Fitting an antibody to a methylated-DNA–protein-cysteine S-methyltransferase

A surface that mixes hydrophobic side chains with charged ones poses a double problem: a binder must cover the former without stranding the latter away from water or a partner. At this site, on a methylated-DNA–protein-cysteine S-methyltransferase from Methanomicrobia, leucine, methionine, valine and isoleucine lay among arginines, lysines and glutamates. All structures and binding effects below were predictions, obtained by evaluating modelled interfaces rather than by measurement.

Target sequence: MDESETFQEAVLKLVMRIPKGRVTTYGSIATEIKGSVHAARAVGQALARNPRPGVIPCHRVVRSDGDVGGYSRGIAKKIELLRAEGIEIEGRRVKNINEVLFQFSSFSSVETG

Starting antibody Fv: VH: QVQLVQSGAEVKKPGSSVKVSCKASGGSLSNSFVSWVRQAPGQGLEWMGWILSVYDRDNYAQKFQGRVIITADESSNTAYMELNSLKSEDTAVYYCAKGPDAGRNISLMELFSVFQIWGQGTMVTVSS VL: DIVLTQTPLSLPVSLGDQASISCRSSQSLLHSNGYIDLHWYLQKPGQSPKLLIYKASNRASGVPDRFSGSGSGTDFTLKISRVEAEDLGVYFCSQAFDSDPITFGAGTKLELK

This is the structural model for those sequences.
Amino acid sequence: MDESETFQEAVLKLVMRIPKGRVTTYGSIATEIKGSVHAARAVGQALARNPRPGVIPCHRVVRSDGDVGGYSRGIAKKIELLRAEGIEIEGRRVKNINEVLFQFSSFSSVETG
Amino acid sequence: QVQLVQSGAEVKKPGSSVKVSCKASGGSLSNSFVSWVRQAPGQGLEWMGWILSVYDRDNYAQKFQGRVIITADESSNTAYMELNSLKSEDTAVYYCAKGPDAGRNISLMELFSVFQIWGQGTMVTVSS
Amino acid sequence: DIVLTQTPLSLPVSLGDQASISCRSSQSLLHSNGYIDLHWYLQKPGQSPKLLIYKASNRASGVPDRFSGSGSGTDFTLKISRVEAEDLGVYFCSQAFDSDPITFGAGTKLELK
């Protein structure tokens, strides 16, 4: 066993799980891999280097405030792809993001307190 | 060692459909790409599409979009390719091919393009 | 679509000869993360294709050391240092750089003189 799974590979594997018509956030991916939203910028960097955007659906990753964020093929293309999947976008923001948000675990992000 | 065994040869009439099976033994199909590739007599190889069943993902070559359906049944460890509206030019040997399982030494990006293990092929002849 | 052009189409050899097969791509197959999306397969008479080399230069499991691959852009070469009878058949290169379509070269038939 010569190498461990890279952070980029871990990010891209999680993105593969996002179904058509759903989105997730940079922070959600960061939490899933590192246990902290503080890695969200690193997630964005990993997605910018996605070598297979037609297979690995990085366009389905948006900001927690609903802003679609960046995309290697341009923000206009990202919006086009999301709309083609039935996601409503107003300006640069996903409308009603909580209705299309994809969760990676069987537990919702339930926080006691 | 993983092996892929495909269903037997078929003779079909134009306009009909064919469904070819591809059963894996010695390993699982669930965590790897399964692709379908065909070879017309005396011709080269033509990719038709892939499925990655663990993520419920598939992709079809544009040429076959609307005519091909690729599925997998994880409980039987079997993949299927159904080609509809058959024409004489669909006469070919149809192969299933499995990519590597994801691992520490193989990136996800490499899994999309490598056909590590091939079935024996299924001849489909389309004639009137 | 990315076109792969193989030369020669037929390569007559004697056993023990060195053999060299070329695959030229209509565009670069080098991804931004450095991996090379060019792979080689051997189809022996009456058999299905078998993976030989992946990522231009990596031998698949069980492939003898006499096989080697090279290239990093548009020009790729497969070499066999000492041809054996079990090496006869048709060699195909393949790529999936844009992910769709995956394409193959037309093949190079390695055959006895």

Heavy- and light-chain residues carry the prefixes H: and L:, target residues have none, and numbering is sequential along each chain. Each mutant was compared with the parent sequence, meaning the best design up to that point.

The replacement L:S99->I gave a poorer predicted binder. The serine, in CDR-L3, had hydrogen-bonded to R52 in a target loop. Isoleucine has no polar group to offer, which may explain the result, although the mutant could not be placed reliably on the target.

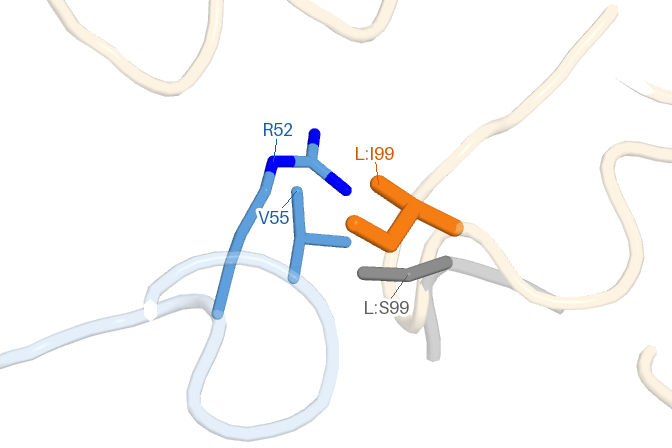
L:S99->I near R52 and V55, with the mutant laid onto the parent's pose and the old side chain gray, the new one orange and target residues blue. These views use one predicted model apiece and draw its polar contacts as dashes; a bond that most other predictions lack is treated as absent in the text.

A mutant combining H:Y55->E, L:S32->N and L:Y35->F underperformed in silico. H:Y55, in CDR-H2, had rested against M16 and R17, whereas the CDR-L1 residues L:S32 and L:Y35 had only grazed R49 and R52, respectively. Putting a carboxylate beside methionine was a plausible fault, but the mutant's position was uncertain and the replacements could not be judged separately.

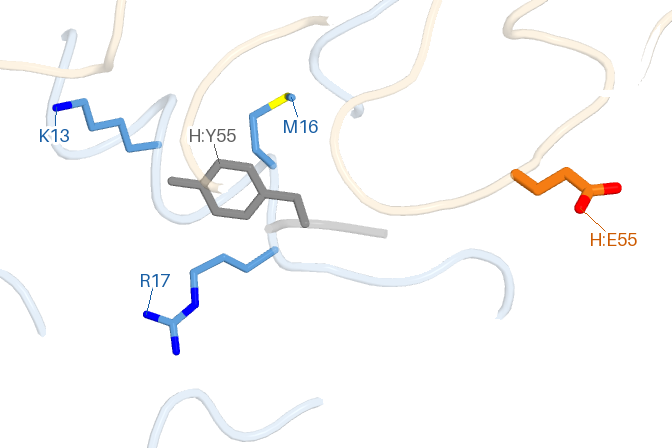
H:Y55->E near K13, M16 and R17, with the mutant laid onto the parent's pose.

With H:S107->R, the antibody was more likely to bind, by the model. The short CDR-H3 serine had scarcely reached E9. Arginine lay against M1 and E9 and formed a salt bridge with E5, so its length and positive charge appeared to suit this acidic stretch. Elsewhere, L:H31 gained a hydrogen bond to the P51 backbone, and H:Y55 lost contact with R17. This mutant became the parent sequence.

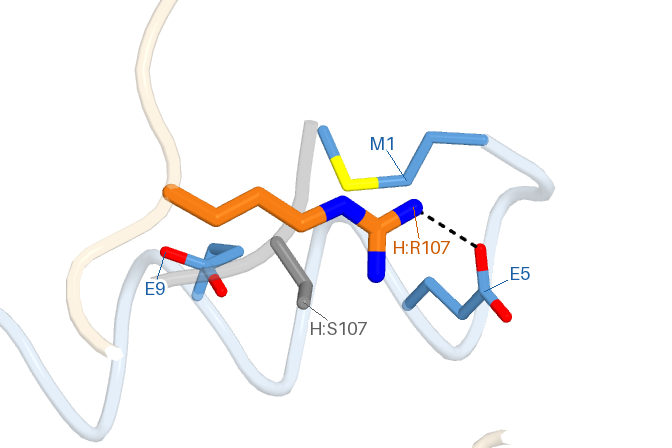
H:S107->R beside M1, E5 and E9.

Together, H:L108->D, H:F112->I and L:S99->D left predicted binding about the same. In CDR-H3, H:L108 had packed against L12, K13, M16 and I56 and made a backbone hydrogen bond to E9; aspartate kept no lasting contact. At H:112, isoleucine retained V55 but exchanged R52 for I56, while L:99 touched the target only lightly in either form. The antibody shifted, losing the H:R107 salt bridge but bringing H:I106 against Q8 and E9. Gains may have offset losses, and the parent was retained.

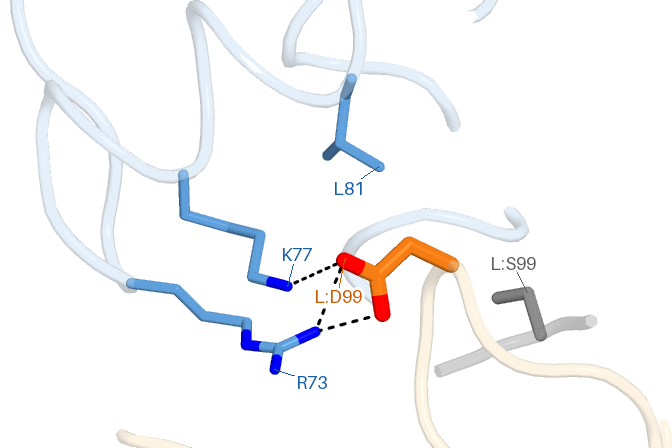
L:S99->D near R73, K77 and L81, with the parent laid onto the mutant's pose.

The replacement L:F97->Y was expected to help binding. This CDR-L3 phenylalanine had brushed P51 and R52, and tyrosine made no persistent contact, so the position's own contacts did not explain the gain. Any benefit may have been indirect, since H:M109 now packed against L12 and L:H31 against R52. The tyrosine was carried forward.

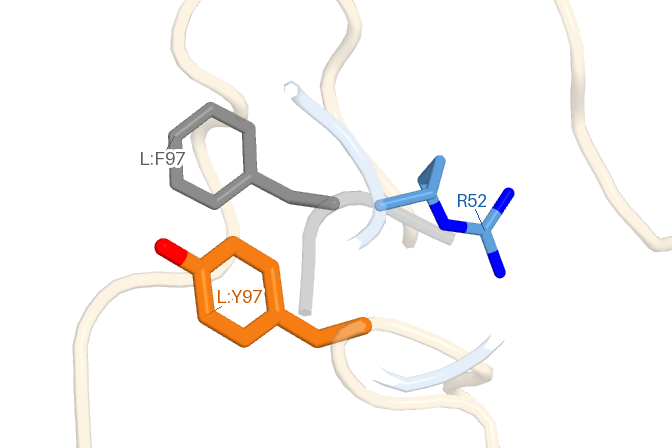
L:F97->Y near R52.

The combination of H:R107->Y, H:S113->D and L:A96->D was less likely to bind, by the model. Tyrosine preserved the packing against M1 and E9 but could not form the salt bridge to E5. H:113 stayed at the fringe of R52, while L:D96 kept its backbone hydrogen bond to R52 and added a salt bridge. Meanwhile, L:H31 came away from R52 and L:N33 from P51. The new ion pair evidently did not make up for the losses, though no single replacement could be blamed.

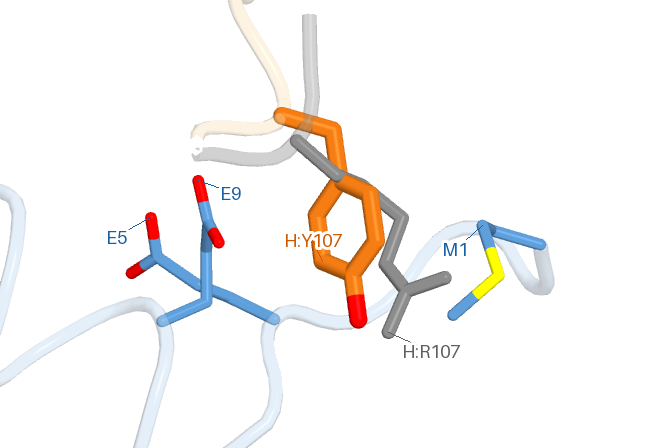
H:R107->Y beside M1, E5 and E9.

On its own, H:R57->Q made little difference in silico. The CDR-H2 arginine had packed against M16 and P57 and hydrogen-bonded to the V55 backbone, but its charge sat close to the like charge of R60. Neutral glutamine hydrogen-bonded to R60 and to the M16 backbone instead. Relief from repulsion may have been balanced by lost packing, and the parent sequence stood.

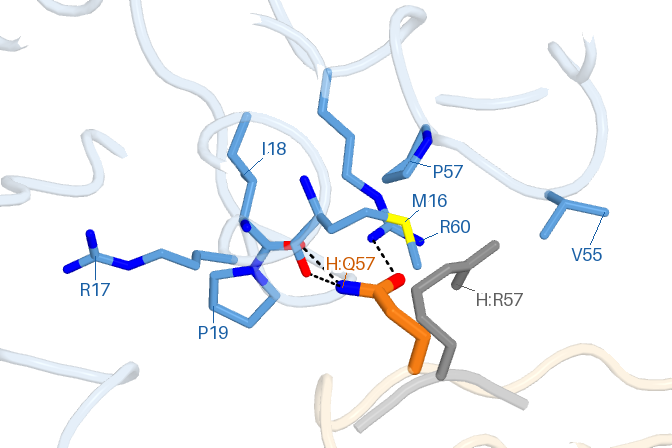
H:R57->Q among M16, V55, P57 and R60.

The replacement H:Y55->N produced a far poorer predicted binder. Tyrosine had covered M16; asparagine, in a different binding orientation, lay against P57 and made a backbone hydrogen bond to R60. Considered alongside the earlier glutamate mutant, this suggested that a broad aromatic face on the methionine helped hold the antibody in place.

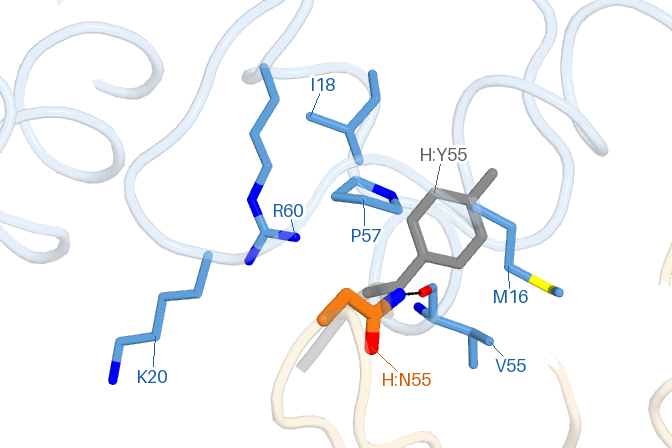
H:Y55->N near M16, P57 and R60, with the parent laid onto the mutant's pose.

Introducing H:L108->A, L:S32->K and L:A96->S together was expected to hurt binding. Alanine gave up the leucine's packing against L12 and K13 and its backbone hydrogen bond to E9. The lysine reached the S72 backbone, where serine had only skimmed R49, N50 and P51, and L:96 kept its backbone bond to R52. The antibody shifted, H:M109 moved toward M16 and R52, and the H:R107 salt bridge broke. Loss of leucine was not a sufficient explanation, because the earlier mutant with aspartate there had matched its parent.

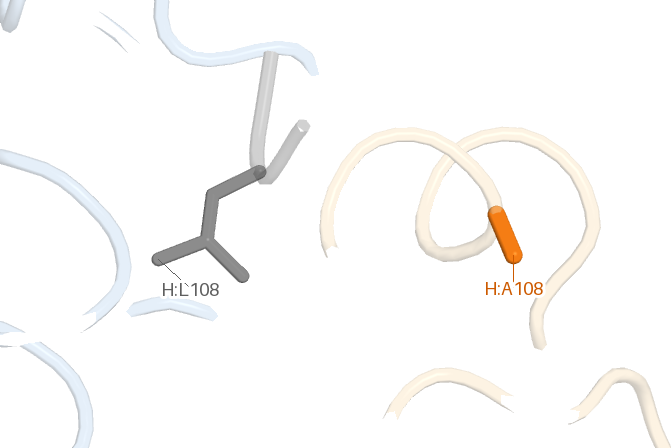
H:L108->A, with the parent laid onto the mutant's pose and no target residue close enough to be drawn.

The mutant H:R107->N underperformed by a wide margin in silico. Short, uncharged asparagine kept neither the salt bridge to E5 nor the packing against M1 and E9. Its neighbours H:L108 and H:M109 also lost their backbone hydrogen bonds to E9, although H:F112 gained contact with R52. The arginine therefore seemed to secure a whole segment of CDR-H3 against the helix.

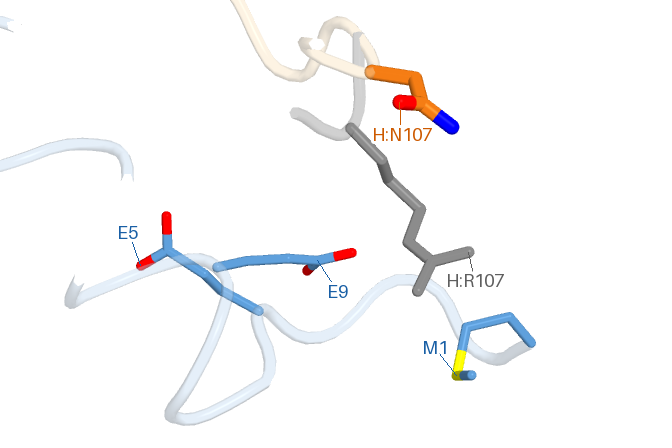
H:R107->N near M1, E5 and E9.

After L:D37->I, the antibody was much less likely to bind, by the model. This CDR-L1 aspartate had formed a salt bridge with R52 in the starting design, though it only grazed that residue in the parent. Isoleucine packed against R52, but the antibody shifted and lost contacts with E5, E9 and P57. A negative charge near the arginine probably mattered even without a close ion pair.

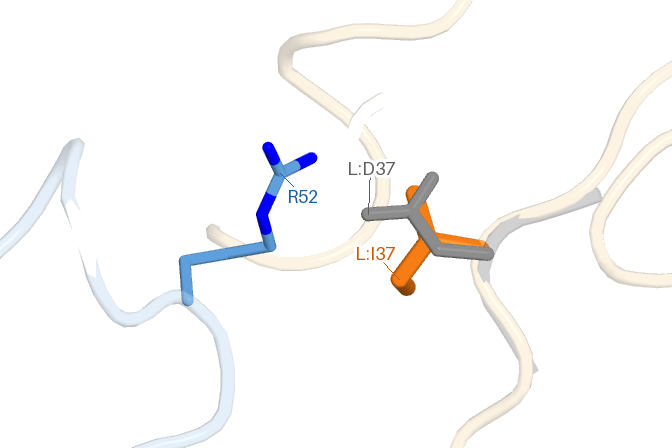
L:D37->I beside R52, with the parent laid onto the mutant's pose.

A mutant carrying H:R57->Q, H:A102->D and H:M109->L outperformed the parent in silico. Glutamine again replaced the repulsion from R60 with a hydrogen bond, and it also packed against M16 and bonded to the backbone of M16 and I18. H:102, in CDR-H3, had no stable contact before or after. H:M109 had touched Q8, E9, L12 and P51, whereas leucine settled against the hydrophobic M16 and I56. As the antibody shifted, H:I106 took over L12 from H:L108, and the H:R107 salt bridge moved from E5 to E9. Since glutamine alone had been neutral, the gain presumably depended on one or both of its companions. All three replacements entered the parent sequence.

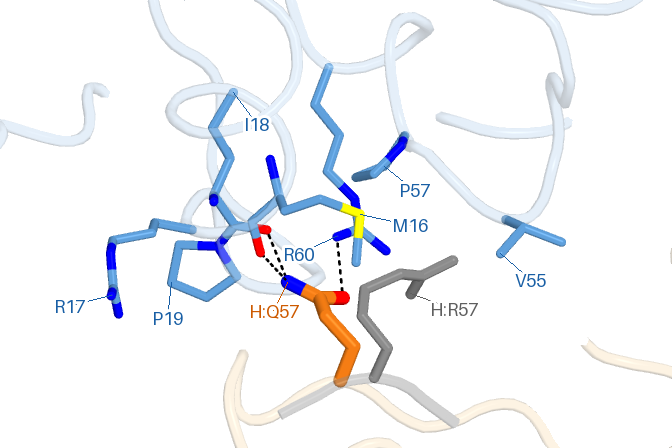
H:R57->Q among M16, I18 and R60.

The replacement L:D100->W was expected to hurt binding severely. The CDR-L3 aspartate had made no regular contact, and tryptophan only brushed V55, yet the antibody shifted and L:S99 lost its packing against G54. The bulky ring may have disturbed the loop, or the negative charge may have been useful near this basic surface.

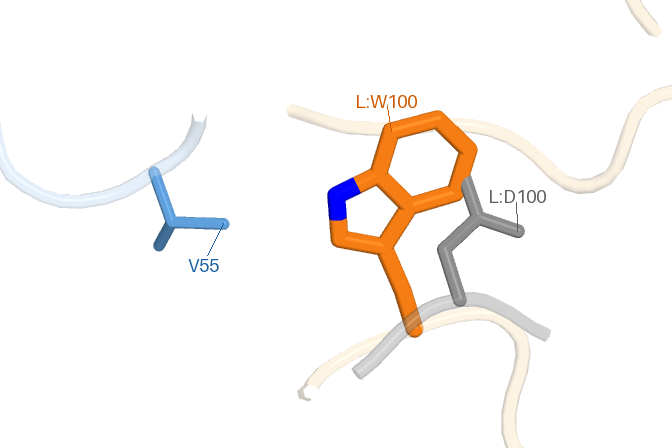
L:D100->W near V55, with the parent laid onto the mutant's pose.

With H:D101->E, predicted binding was essentially unchanged. Neither side chain engaged the target consistently from this CDR-H3 position, and the charge was conserved. The parent was kept.

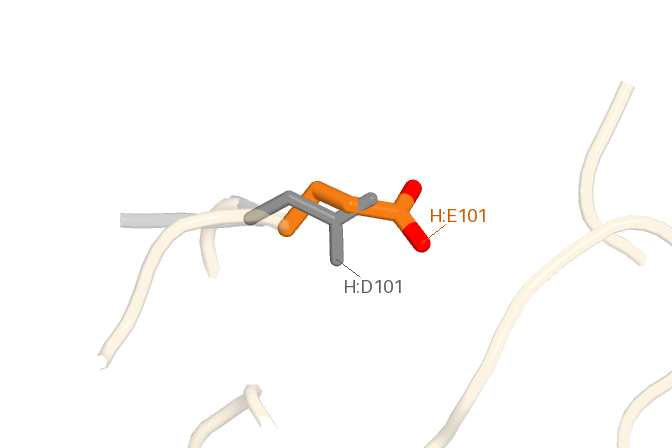
H:D101->E, with no target residue close enough to be drawn.

Made in the current parent, L:S99->I gave a much poorer predicted binder. Serine now packed against G54 and hydrogen-bonded to R73 and the P53 backbone. Isoleucine lay along R52, P53, G54 and V55, and H:E110 gained a backbone bond to R52, but the serine's hydrogen bonds were gone. Wider nonpolar contact apparently could not substitute for them, in keeping with the earlier isoleucine result and the tolerated aspartate combination.

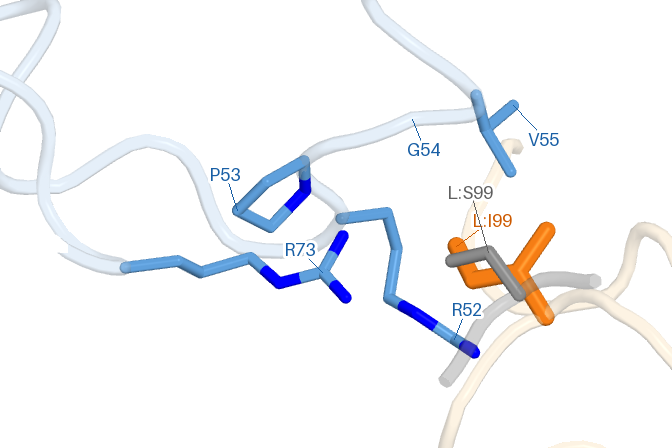
L:S99->I among R52, P53, G54, V55 and R73.

The best design thus carried H:R57->Q, H:A102->D, H:S107->R, H:M109->L and L:F97->Y. It was a far better predicted binder than the starting antibody, and its interface was modelled with confidence.

Final sequence: VH: QVQLVQSGAEVKKPGSSVKVSCKASGGSLSNSFVSWVRQAPGQGLEWMGWILSVYDQDNYAQKFQGRVIITADESSNTAYMELNSLKSEDTAVYYCAKGPDDGRNIRLLELFSVFQIWGQGTMVTVSS VL: DIVLTQTPLSLPVSLGDQASISCRSSQSLLHSNGYIDLHWYLQKPGQSPKLLIYKASNRASGVPDRFSGSGSGTDFTLKISRVEAEDLGVYFCSQAYDSDPITFGAGTKLELK

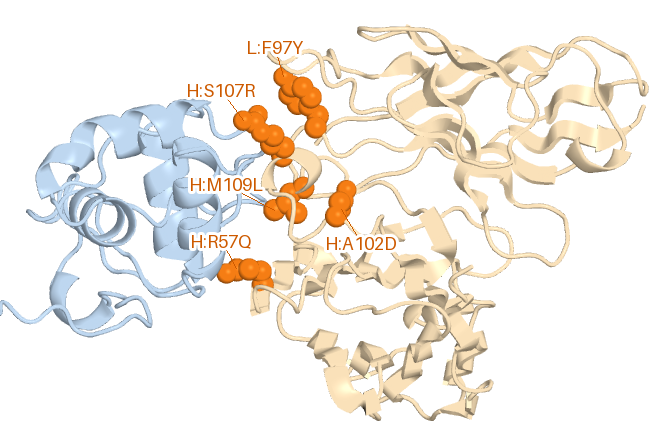
The final complex, with the target pale blue, the antibody pale orange and side chains that differ from the start shown as orange spheres.

Overall, the predictions favored a hydrophobic centre with well-matched polar edges. The centre comprised aromatic H:Y55 on M16, H:F33, H:W50 and H:F112 on V55, and aliphatic H:I106 and H:L109 across L12, M16 and I56. The acidic E5 and E9 favored a long, positive side chain at H:107. The basic residues were met by acidic or neutral polar partners: L:D37 and L:H31 for R52, which also bonded to the backbone of L:A96 and L:Y97, a small hydrogen-bonding L:S99 for R73, H:D58 for K20, and, alongside its companion replacements, H:Q57 for R60. The changes to avoid, by the model, were removing the ring at H:55 or the arginine at H:107, placing isoleucine at L:37 or L:99, and putting bulky tryptophan at L:100.